Mutational Analysis of a Nanobody Against a Strongyloidea GIY-YIG Protein

The target was a GIY-YIG domain-containing protein from Strongyloidea, possibly a single domain of it, with the sequence: MTMTIYEIECLACHAQYTGETGRPLSVRVNEHIASKKRESLITPLGKHRKEDHGGFDFKVKCTILAYETQTSARKALEAFWISKRNPRMNGRNEHLAITSDLMPFLSLCEL

The starting binder was a nanobody (VHH) with the sequence: QVQLQESGGGLVQAGGSLRLSCAASGNTDDIDKMGWYRQAPGKEREFVAAIEEGGGPNYADSVKGRFTISRDNAKNTVYLQMNSLKPEDTAVYYCASDELSYWGQGTQVTVSS

Predicted starting complex, target first:
């Protein structure tokens, strides 16, 4: 399945990461898992493994949050979900950008 | 299946020391990483320390310099030497192994002021 906004949850501590992809979700999830296995400090799962679990590997669950074929709209939806879920594995800049850019629109997104 | 059994918890005064042990039994041949998590009342379980079979220790920032993890591979046992204990170290300490799939039942550590 392509064109998704998705959530990855650490099953050890329930920390969450929100992302988007125009590619097959399975391909993107496999990239996240590979970065986790090599403990990459520049990726959300690799950083989480190193910083929050001392190098202990952990299992994850992936959930589709939304579906959007237009790239700009999909990135806006990603920003909305980051604001809504406050996911711990997303970087500070991702949270700050959502707060400043989306605050005027959050009341319109209360569905 | 792997079984993990903690021991060594108890009550200790602030500034004191305590040594925890965790023995692994069962299908232990594939265990690479063992370590400790802790959970204070009303909080989430948090990482404390881990050690690999090859002796690569990792520590949470809150315990660096005070806690030392060590491992006896022949006994499949890890130890957590806890020095300079503080009241905020009060928690149930859990032993954990690879992929956090195996957990002990926990041992209580209480640090009085």
């Amino acid at each position: 399945m392509t064109m998704t906004i998705y959530e990855i949850e650490c099953l050890a501590c329930h920390a969450q990461y929100t992302g988007e992809t125009g590619r097959p979700l399975s391909v993107r999830v496999n990239e996240h898992i590979a970065s986790k296995k090599r403990e990459s400090l520049i990726t959300p799962l690799g950083k989480h493994r190193k910083e929050d679990h001392g190098g202990f590997d952990f299992k994850v669950k992936c959930t589709i949050l939304a579906y959007e074929t237009q790239t700009s709209a999909r990135k806006a939806l990603e920003a909305f979900w980051i604001s809504k879920r406050n996911p711990r594995m997303n970087g500070r800049n991702e949270h700050l950008a959502i707060t400043s850019d989306l605050m005027p629109f959050l009341s319109l997104c209360e569905l | 299946q792997v079984q993990l059994q903690e021991s060594g918890g108890g009550l200790v005064q602030a500034g004191g020391s305590l040594r925890l042990s965790c023995a692994a039994s069962g299908n232990t041949d594939d265990i690479d990483k063992m370590g400790w998590y802790r959970q204070a009342p009303g909080k989430e379980r948090e990482f404390v320390a881990a050690i690999e079979e090859g002796g690569g220790p990792n520590y949470a920032d809150s315990v660096k310099g005070r806690f030392t993890i060590s491992r006896d591979n022949a006994k499949n046992t890890v130890y957590l030497q806890m020095n300079s204990l503080k009241p905020e170290d009060t928690a149930v300490y859990y032993c954990a192994s690879d992929e956090l799939s195996y957990w002990g039942q926990g041992t209580q550590v209480t640090v009085s002021s």

Residues were numbered sequentially along each chain, without an antibody numbering scheme. All structures were modeled, so every binding effect is a prediction rather than a measurement.

The site comprised the target's loop segments Leu11–His14 and Gly54–Lys59, except that His14 lay in a strand, together with its helical residues Arg49, Asp52 and His53. In the starting model, the binder's Lys33, Tyr37, Phe47, Ala50 and Leu100 gathered around target Phe56. Binder Tyr37 also hydrogen-bonded to target His53, and binder Glu99 lay against the like-charged target Asp57. Each mutant was built from and compared with the best design so far, termed the baseline.

(1) Asp98→Glu and Leu100→Gly, in CDR3, were predicted to favor binding. Asp98 had only grazed target Phe56, whereas the longer Glu98 formed a salt bridge with target Arg49, packed against target Phe56 and Asp57, and hydrogen-bonded to the latter's backbone despite their like charges. Gly100 gave up leucine's contacts with target Ala12, His53 and Phe56, but the binder's Tyr37 and Arg45 now reached target Ala12 and the Leu11 backbone, respectively. Either the longer acid or the loss of bulk may have helped, and both mutations entered the baseline.

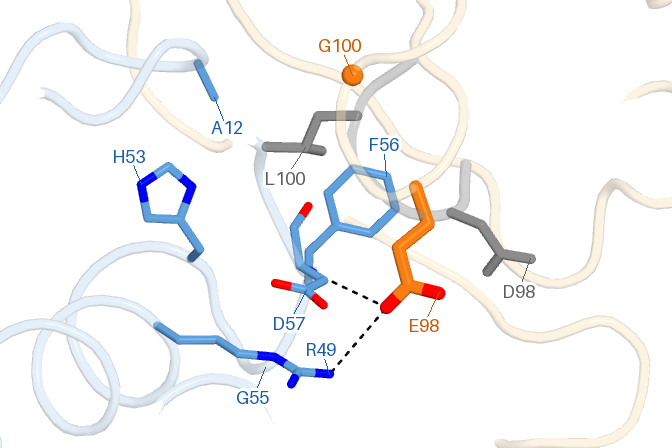
Asp98→Glu and Leu100→Gly, with old side chains in gray, new ones in orange, and target residues including Arg49, Phe56 and Asp57 in blue. Each close-up shows one of several predicted models, with close polar atoms joined by dashes; some don't hold up in repeat predictions, and the text doesn't count them.

(2) The mutant carrying Lys33→Arg in CDR1 and Glu98→Tyr in CDR3 was predicted to lose much of its affinity. Both original residues had rested against target Phe56, but the mutant could not be placed reliably. Tyrosine lacks the charge to pair with target Arg49, and both replacements are bulkier, which may explain the loss.

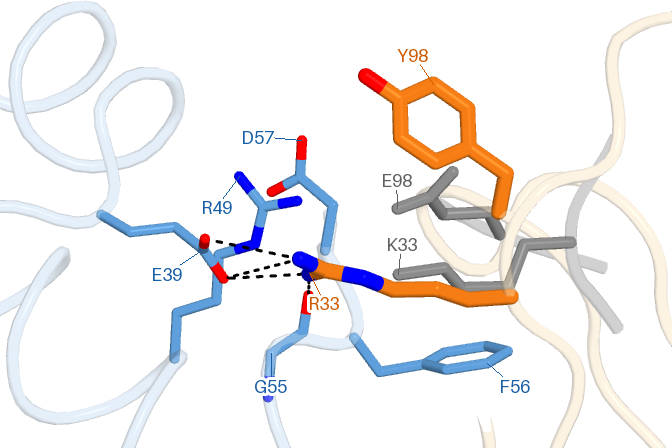
Lys33→Arg and Glu98→Tyr, with target Arg49, Gly55, Phe56 and Asp57.

(3) Incorporating Gly56→Asn in CDR2 and Ser101→Gly in CDR3 boosted predicted affinity. Binder position 56 made no persistent contact before or after, and position 101 continued to brush target Lys59. Binder Glu98 no longer brought its charge close to target Asp57, while binder Glu99 lost a salt bridge to target Lys37 and a backbone hydrogen bond to target Asp57. These mixed changes offered no clear explanation. Both mutations were retained.

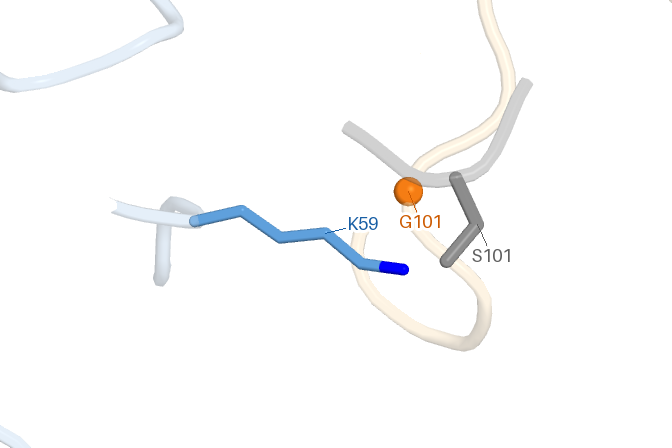
Ser101→Gly, with target Lys59.

(4) Met34→Asp in CDR1 and Gly101→Asp in CDR3 were predicted to disfavor binding. Asp101 turned a marginal contact with target Lys59 into a salt bridge, and position 34 still only skirted target Phe56. However, binder Glu99 now lay against the like-charged target Asp57. Position 34 also usually points into the nanobody core, where a charge could be costly. Neither mutation was kept.

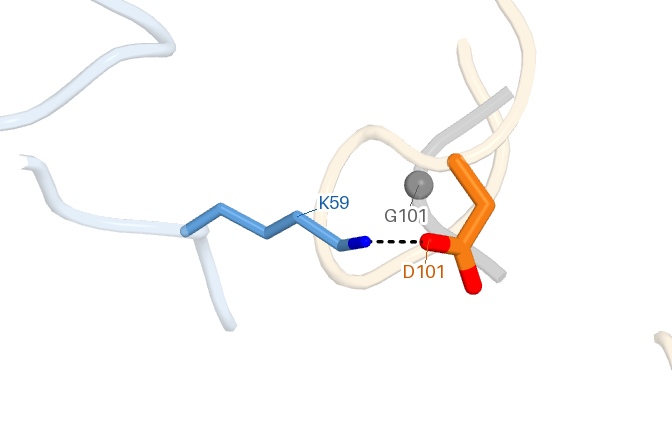
Gly101→Asp, with target Lys59.

(5) The mutant with Asp29→Tyr in CDR1 and Glu99→Lys in CDR3 was predicted to gain affinity. Neither position held a steady contact in either form, so contacts did not explain the gain. Reducing the binder's negative charge may have suited the surroundings of target Asp57. The pair joined the baseline.

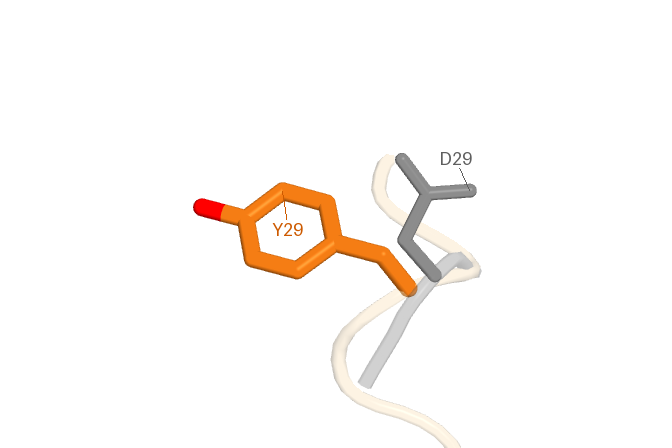
Asp29→Tyr, with no target residue near enough to be drawn.

(6) Introducing Ala50→Trp in CDR2 and Gly101→Arg in CDR3 sharply reduced predicted affinity. The small original residues had lightly touched target Phe56 and Lys59, respectively, and no dependable complex emerged for the mutant. Tryptophan may have crowded the phenylalanine, and arginine may have repelled the lysine. The baseline stood.

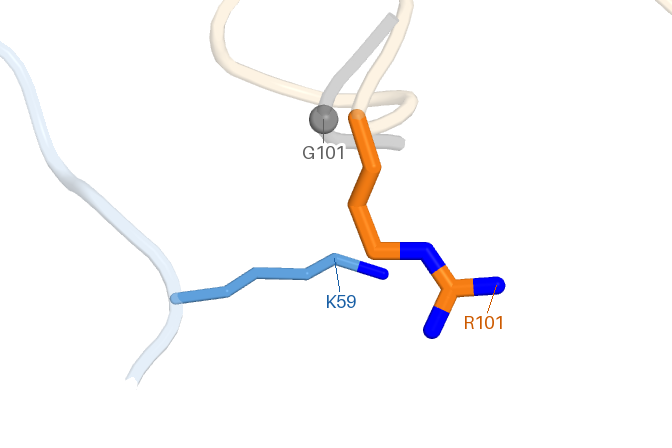
Gly101→Arg, overlaid on the baseline pose, with target Lys59.

(7) Glu98→Arg and Gly100→Phe, within CDR3, were predicted to strongly disfavor binding. Glu98 had paired with target Arg49, and Gly100 had just reached target Lys59. The mutant's placement was uncertain, but charge reversal would be expected to replace that salt bridge with repulsion, while phenylalanine restored bulk at position 100. Both were discarded.

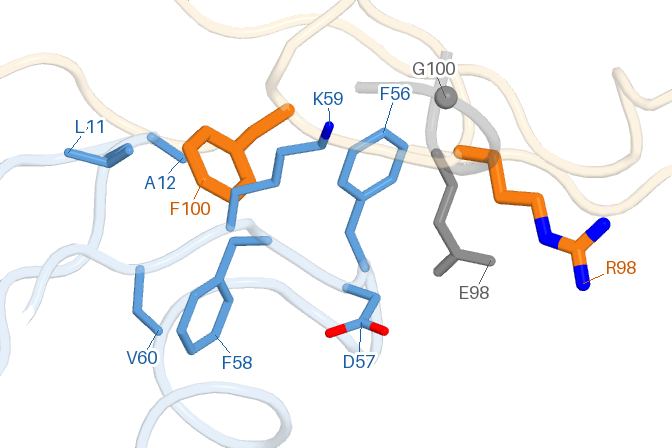
Glu98→Arg and Gly100→Phe, overlaid on the baseline pose, with target residues including Ala12, Phe56, Asp57 and Lys59.

(8) The CDR1 mutant Lys33→Ile was predicted to suffer a large loss of affinity. Although close to the positive target Arg49, Lys33 had hydrogen-bonded to the backbone of target Gly55 and packed against target Phe56. The mutant had no well-defined binding mode and was set aside. This single mutation isolated the value of lysine, probably its long reach and donor tip, both absent from branched isoleucine.

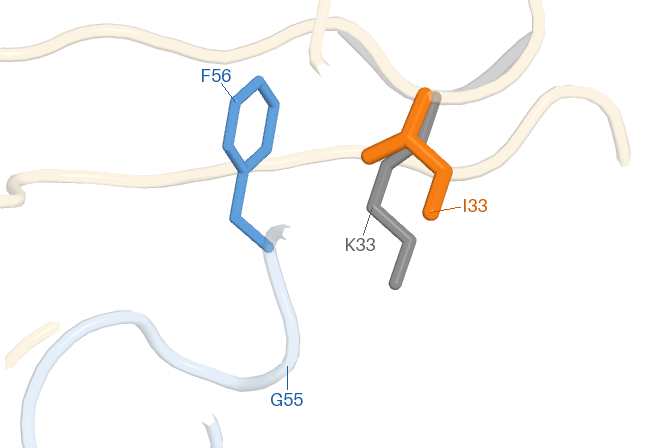
Lys33→Ile, overlaid on the baseline pose, with target Gly55 and Phe56.

(9) Incorporating Asn58→Gln in CDR2 and Gly101→Asp in CDR3 greatly reduced predicted affinity. Asn58 had rested on target Gly54 and hydrogen-bonded to its backbone, while Gly101 had grazed target Lys59. New contacts could not be assigned with confidence. Glutamine's extra methylene may have misaligned the hydrogen bond, although Asp101, also present in mutant 4, could have shared responsibility. Neither was adopted.

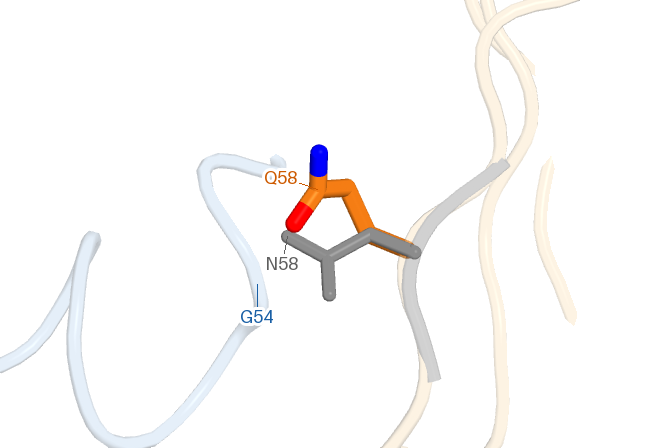
Asn58→Gln, with target Gly54.

(10) Ser97→Val and Gly100→Asp, in CDR3, strongly disfavored binding in the model. Both positions kept their faint contacts, with target Phe56 and Lys59 respectively, and binder Lys33 gained packing against target Gly55. The contacts thus left the loss unexplained, though a branched residue and the removal of glycine might have strained the loop. The baseline was unchanged.

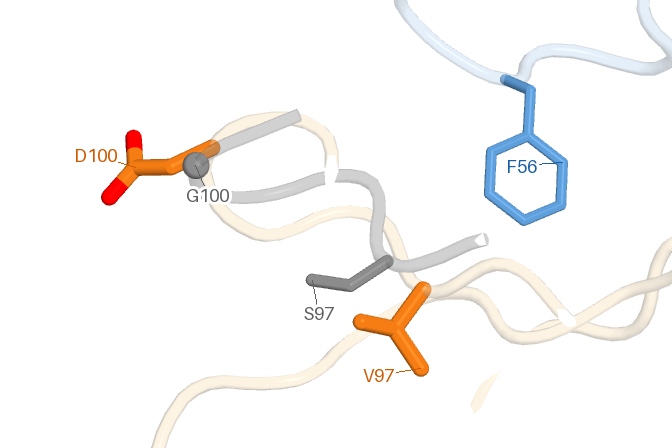
Ser97→Val and Gly100→Asp, with target Phe56.

(11) The CDR2 mutant with Ala50→Val and Asn58→Leu was predicted to bind far more weakly. Valine engaged target Phe56 more fully than alanine had, and binder Phe47 reached target Asp52, but binder Lys33 lost its packing against target Phe56. Leu58 still touched target Gly54 without the backbone hydrogen bond. Added hydrophobic contact apparently did not offset these losses, and the pair was dropped.

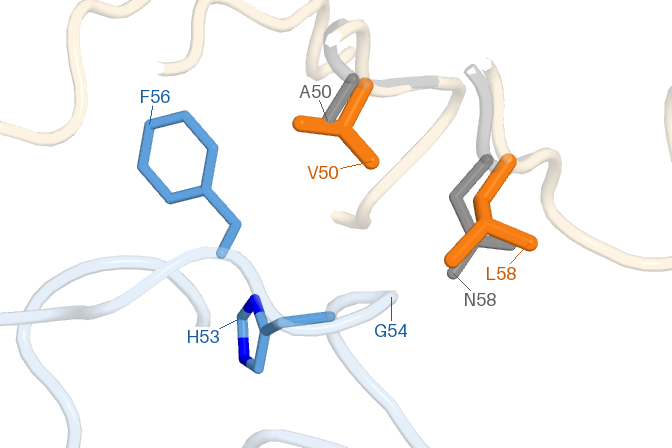
Ala50→Val and Asn58→Leu, with target His53, Gly54 and Phe56.

(12) Combining Ala50→Val in CDR2 with Glu98→Asp in CDR3 severely reduced predicted affinity. Val50 packed against target Gly54 and Phe56, but Asp98 lost the salt bridge to target Arg49 and the hydrogen bond to target Asp57. The binder's Lys33 and Asn58 also lost their hydrogen bonds to the target backbone. The shorter acid seemingly lacked the necessary reach, and valine may have displaced the target loop. Neither was carried forward.

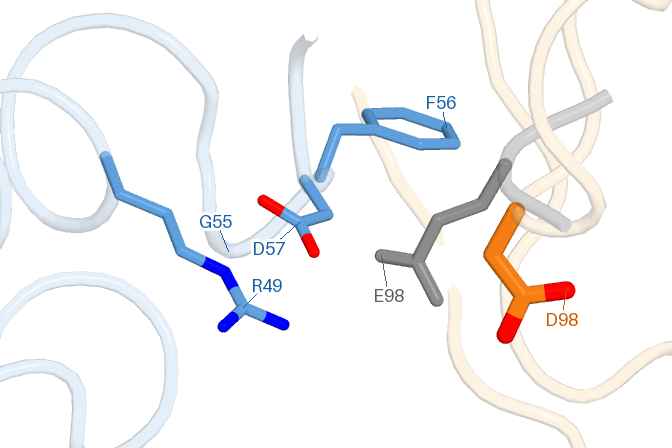
Glu98→Asp, with target Arg49, Gly55, Phe56 and Asp57.

(13) Gly101→Phe, in CDR3, was predicted to favor binding. Where glycine had scarcely reached target Lys59, phenylalanine lay against target Asp57, Phe58 and Lys59. The ring probably helped by covering more of this loop while leaving existing contacts intact. The gain belonged to this mutation alone, and it entered the baseline.

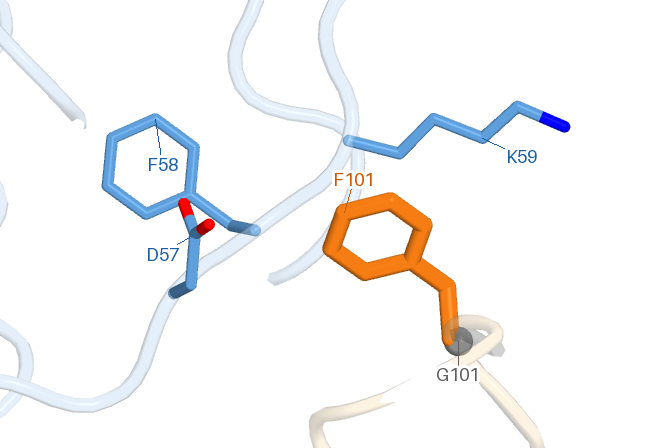
Gly101→Phe, with target Asp57, Phe58 and Lys59.

(14) The CDR2 mutant Glu52→Asp was predicted to keep roughly the affinity of the baseline. Neither acid made a lasting target contact, so shortening the side chain at constant charge presumably mattered little. Glu52 was retained.

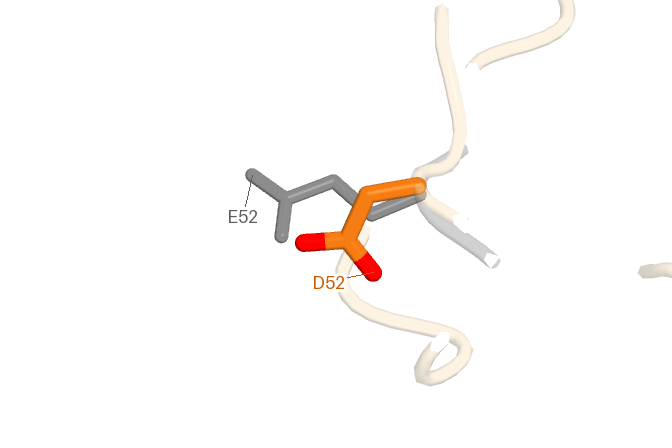
Glu52→Asp, with no target residue near enough to be drawn.

(15) Incorporating Gly35→Leu in CDR1 and Phe101→Pro in CDR3 steeply reduced predicted affinity. Gly35 had bordered target Phe56, and Phe101 had covered target Asp57 to Lys59. No reliable pose was found for the mutant. Leucine may have taken space needed by the target's ring, while proline removed an aromatic surface and constrained the backbone. Both were rejected.

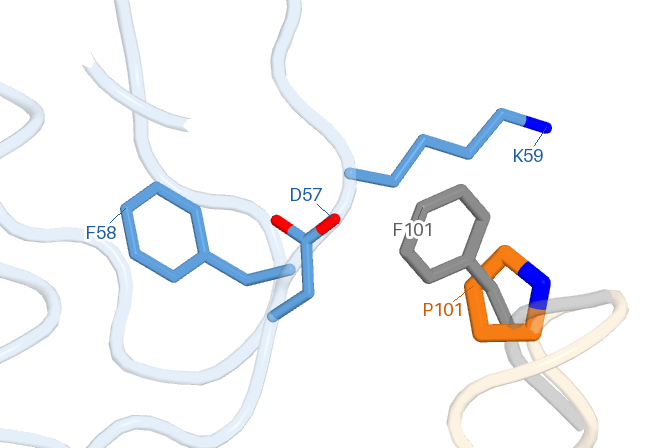
Phe101→Pro, overlaid on the baseline pose, with target Asp57, Phe58 and Lys59.

(16) Ala96→Phe and Phe101→Met, within CDR3, were predicted to heavily disfavor binding. Position 96 still contacted target Phe56, methionine kept the partners of Phe101, and binder Lys33 was no longer near the like-charged target Arg49. These contacts did not account for the loss, although a large ring at position 96 may have fitted poorly. The baseline was kept.

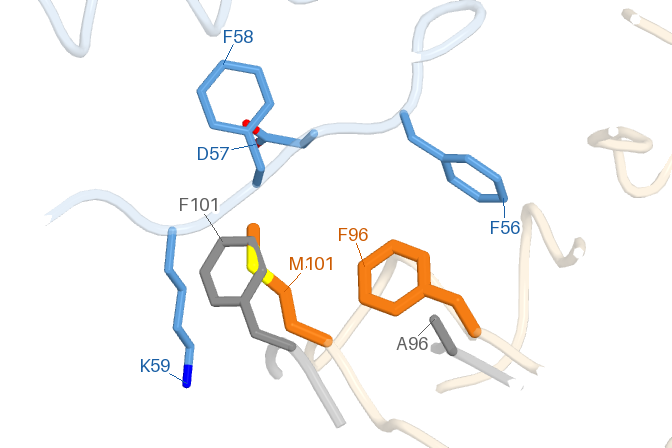
Ala96→Phe and Phe101→Met, with target Phe56, Asp57, Phe58 and Lys59.

(17) The mutant with Gly35→Thr in CDR1 and Glu98→Asp in CDR3 was predicted to lose a great deal of affinity. Its position on the target remained unresolved. Threonine added bulk where glycine had bordered target Phe56, and aspartate probably fell short of the salt bridge that Glu98 had made with target Arg49, as in mutant 12. Neither mutation was retained.

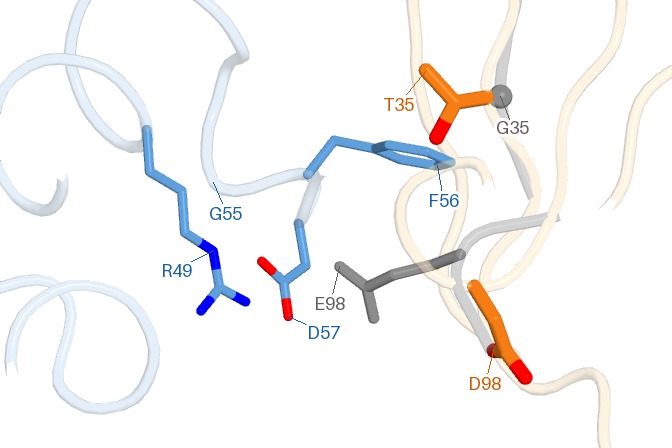
Gly35→Thr and Glu98→Asp, overlaid on the baseline pose, with target Arg49, Gly55, Phe56 and Asp57.

The best design overall was mutant 13, which carried Asp29→Tyr, Gly56→Asn, Asp98→Glu, Glu99→Lys, Leu100→Gly and Ser101→Phe relative to the start. It was predicted to bind far better than the starting nanobody, with a confidently modeled interface.

Its sequence was: QVQLQESGGGLVQAGGSLRLSCAASGNTYDIDKMGWYRQAPGKEREFVAAIEEGGNPNYADSVKGRFTISRDNAKNTVYLQMNSLKPEDTAVYYCASEKGFYWGQGTQVTVSS

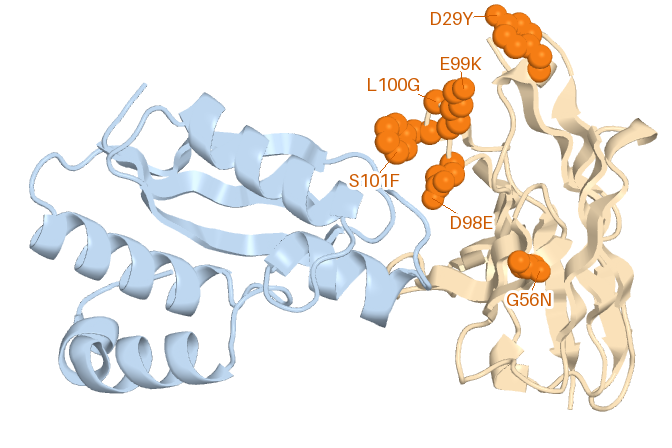
The final complex, with the target in pale blue, the binder in pale orange, and side chains differing from the start as orange spheres.

The predictions favored a binder that surrounded target Phe56 and hydrogen-bonded to the backbone on either side of it. On the binder, this meant a long donor at Lys33, a short amide at Asn58, and an acid at Glu98 long enough to also reach target Arg49. An aromatic ring at binder position 101 extended the interface along target Asp57 to Lys59. Of these preferences, only Lys33 and Phe101 were isolated by single mutations. The unmutated framework supplied further contacts, with Tyr37 and Phe47 against target His53 and Phe56, and Glu44, Arg45 and Trp103 along target Leu11 to His14.

The predictions also favored small residues at binder positions 35, 50 and 96, beside target Phe56, and glycine at binder position 100, although this evidence came from paired mutations. They argued against enlarging those residues, shortening Glu98 or removing its charge, and exchanging the binder's hydrogen-bonding Lys33 or Asn58 for hydrophobic side chains.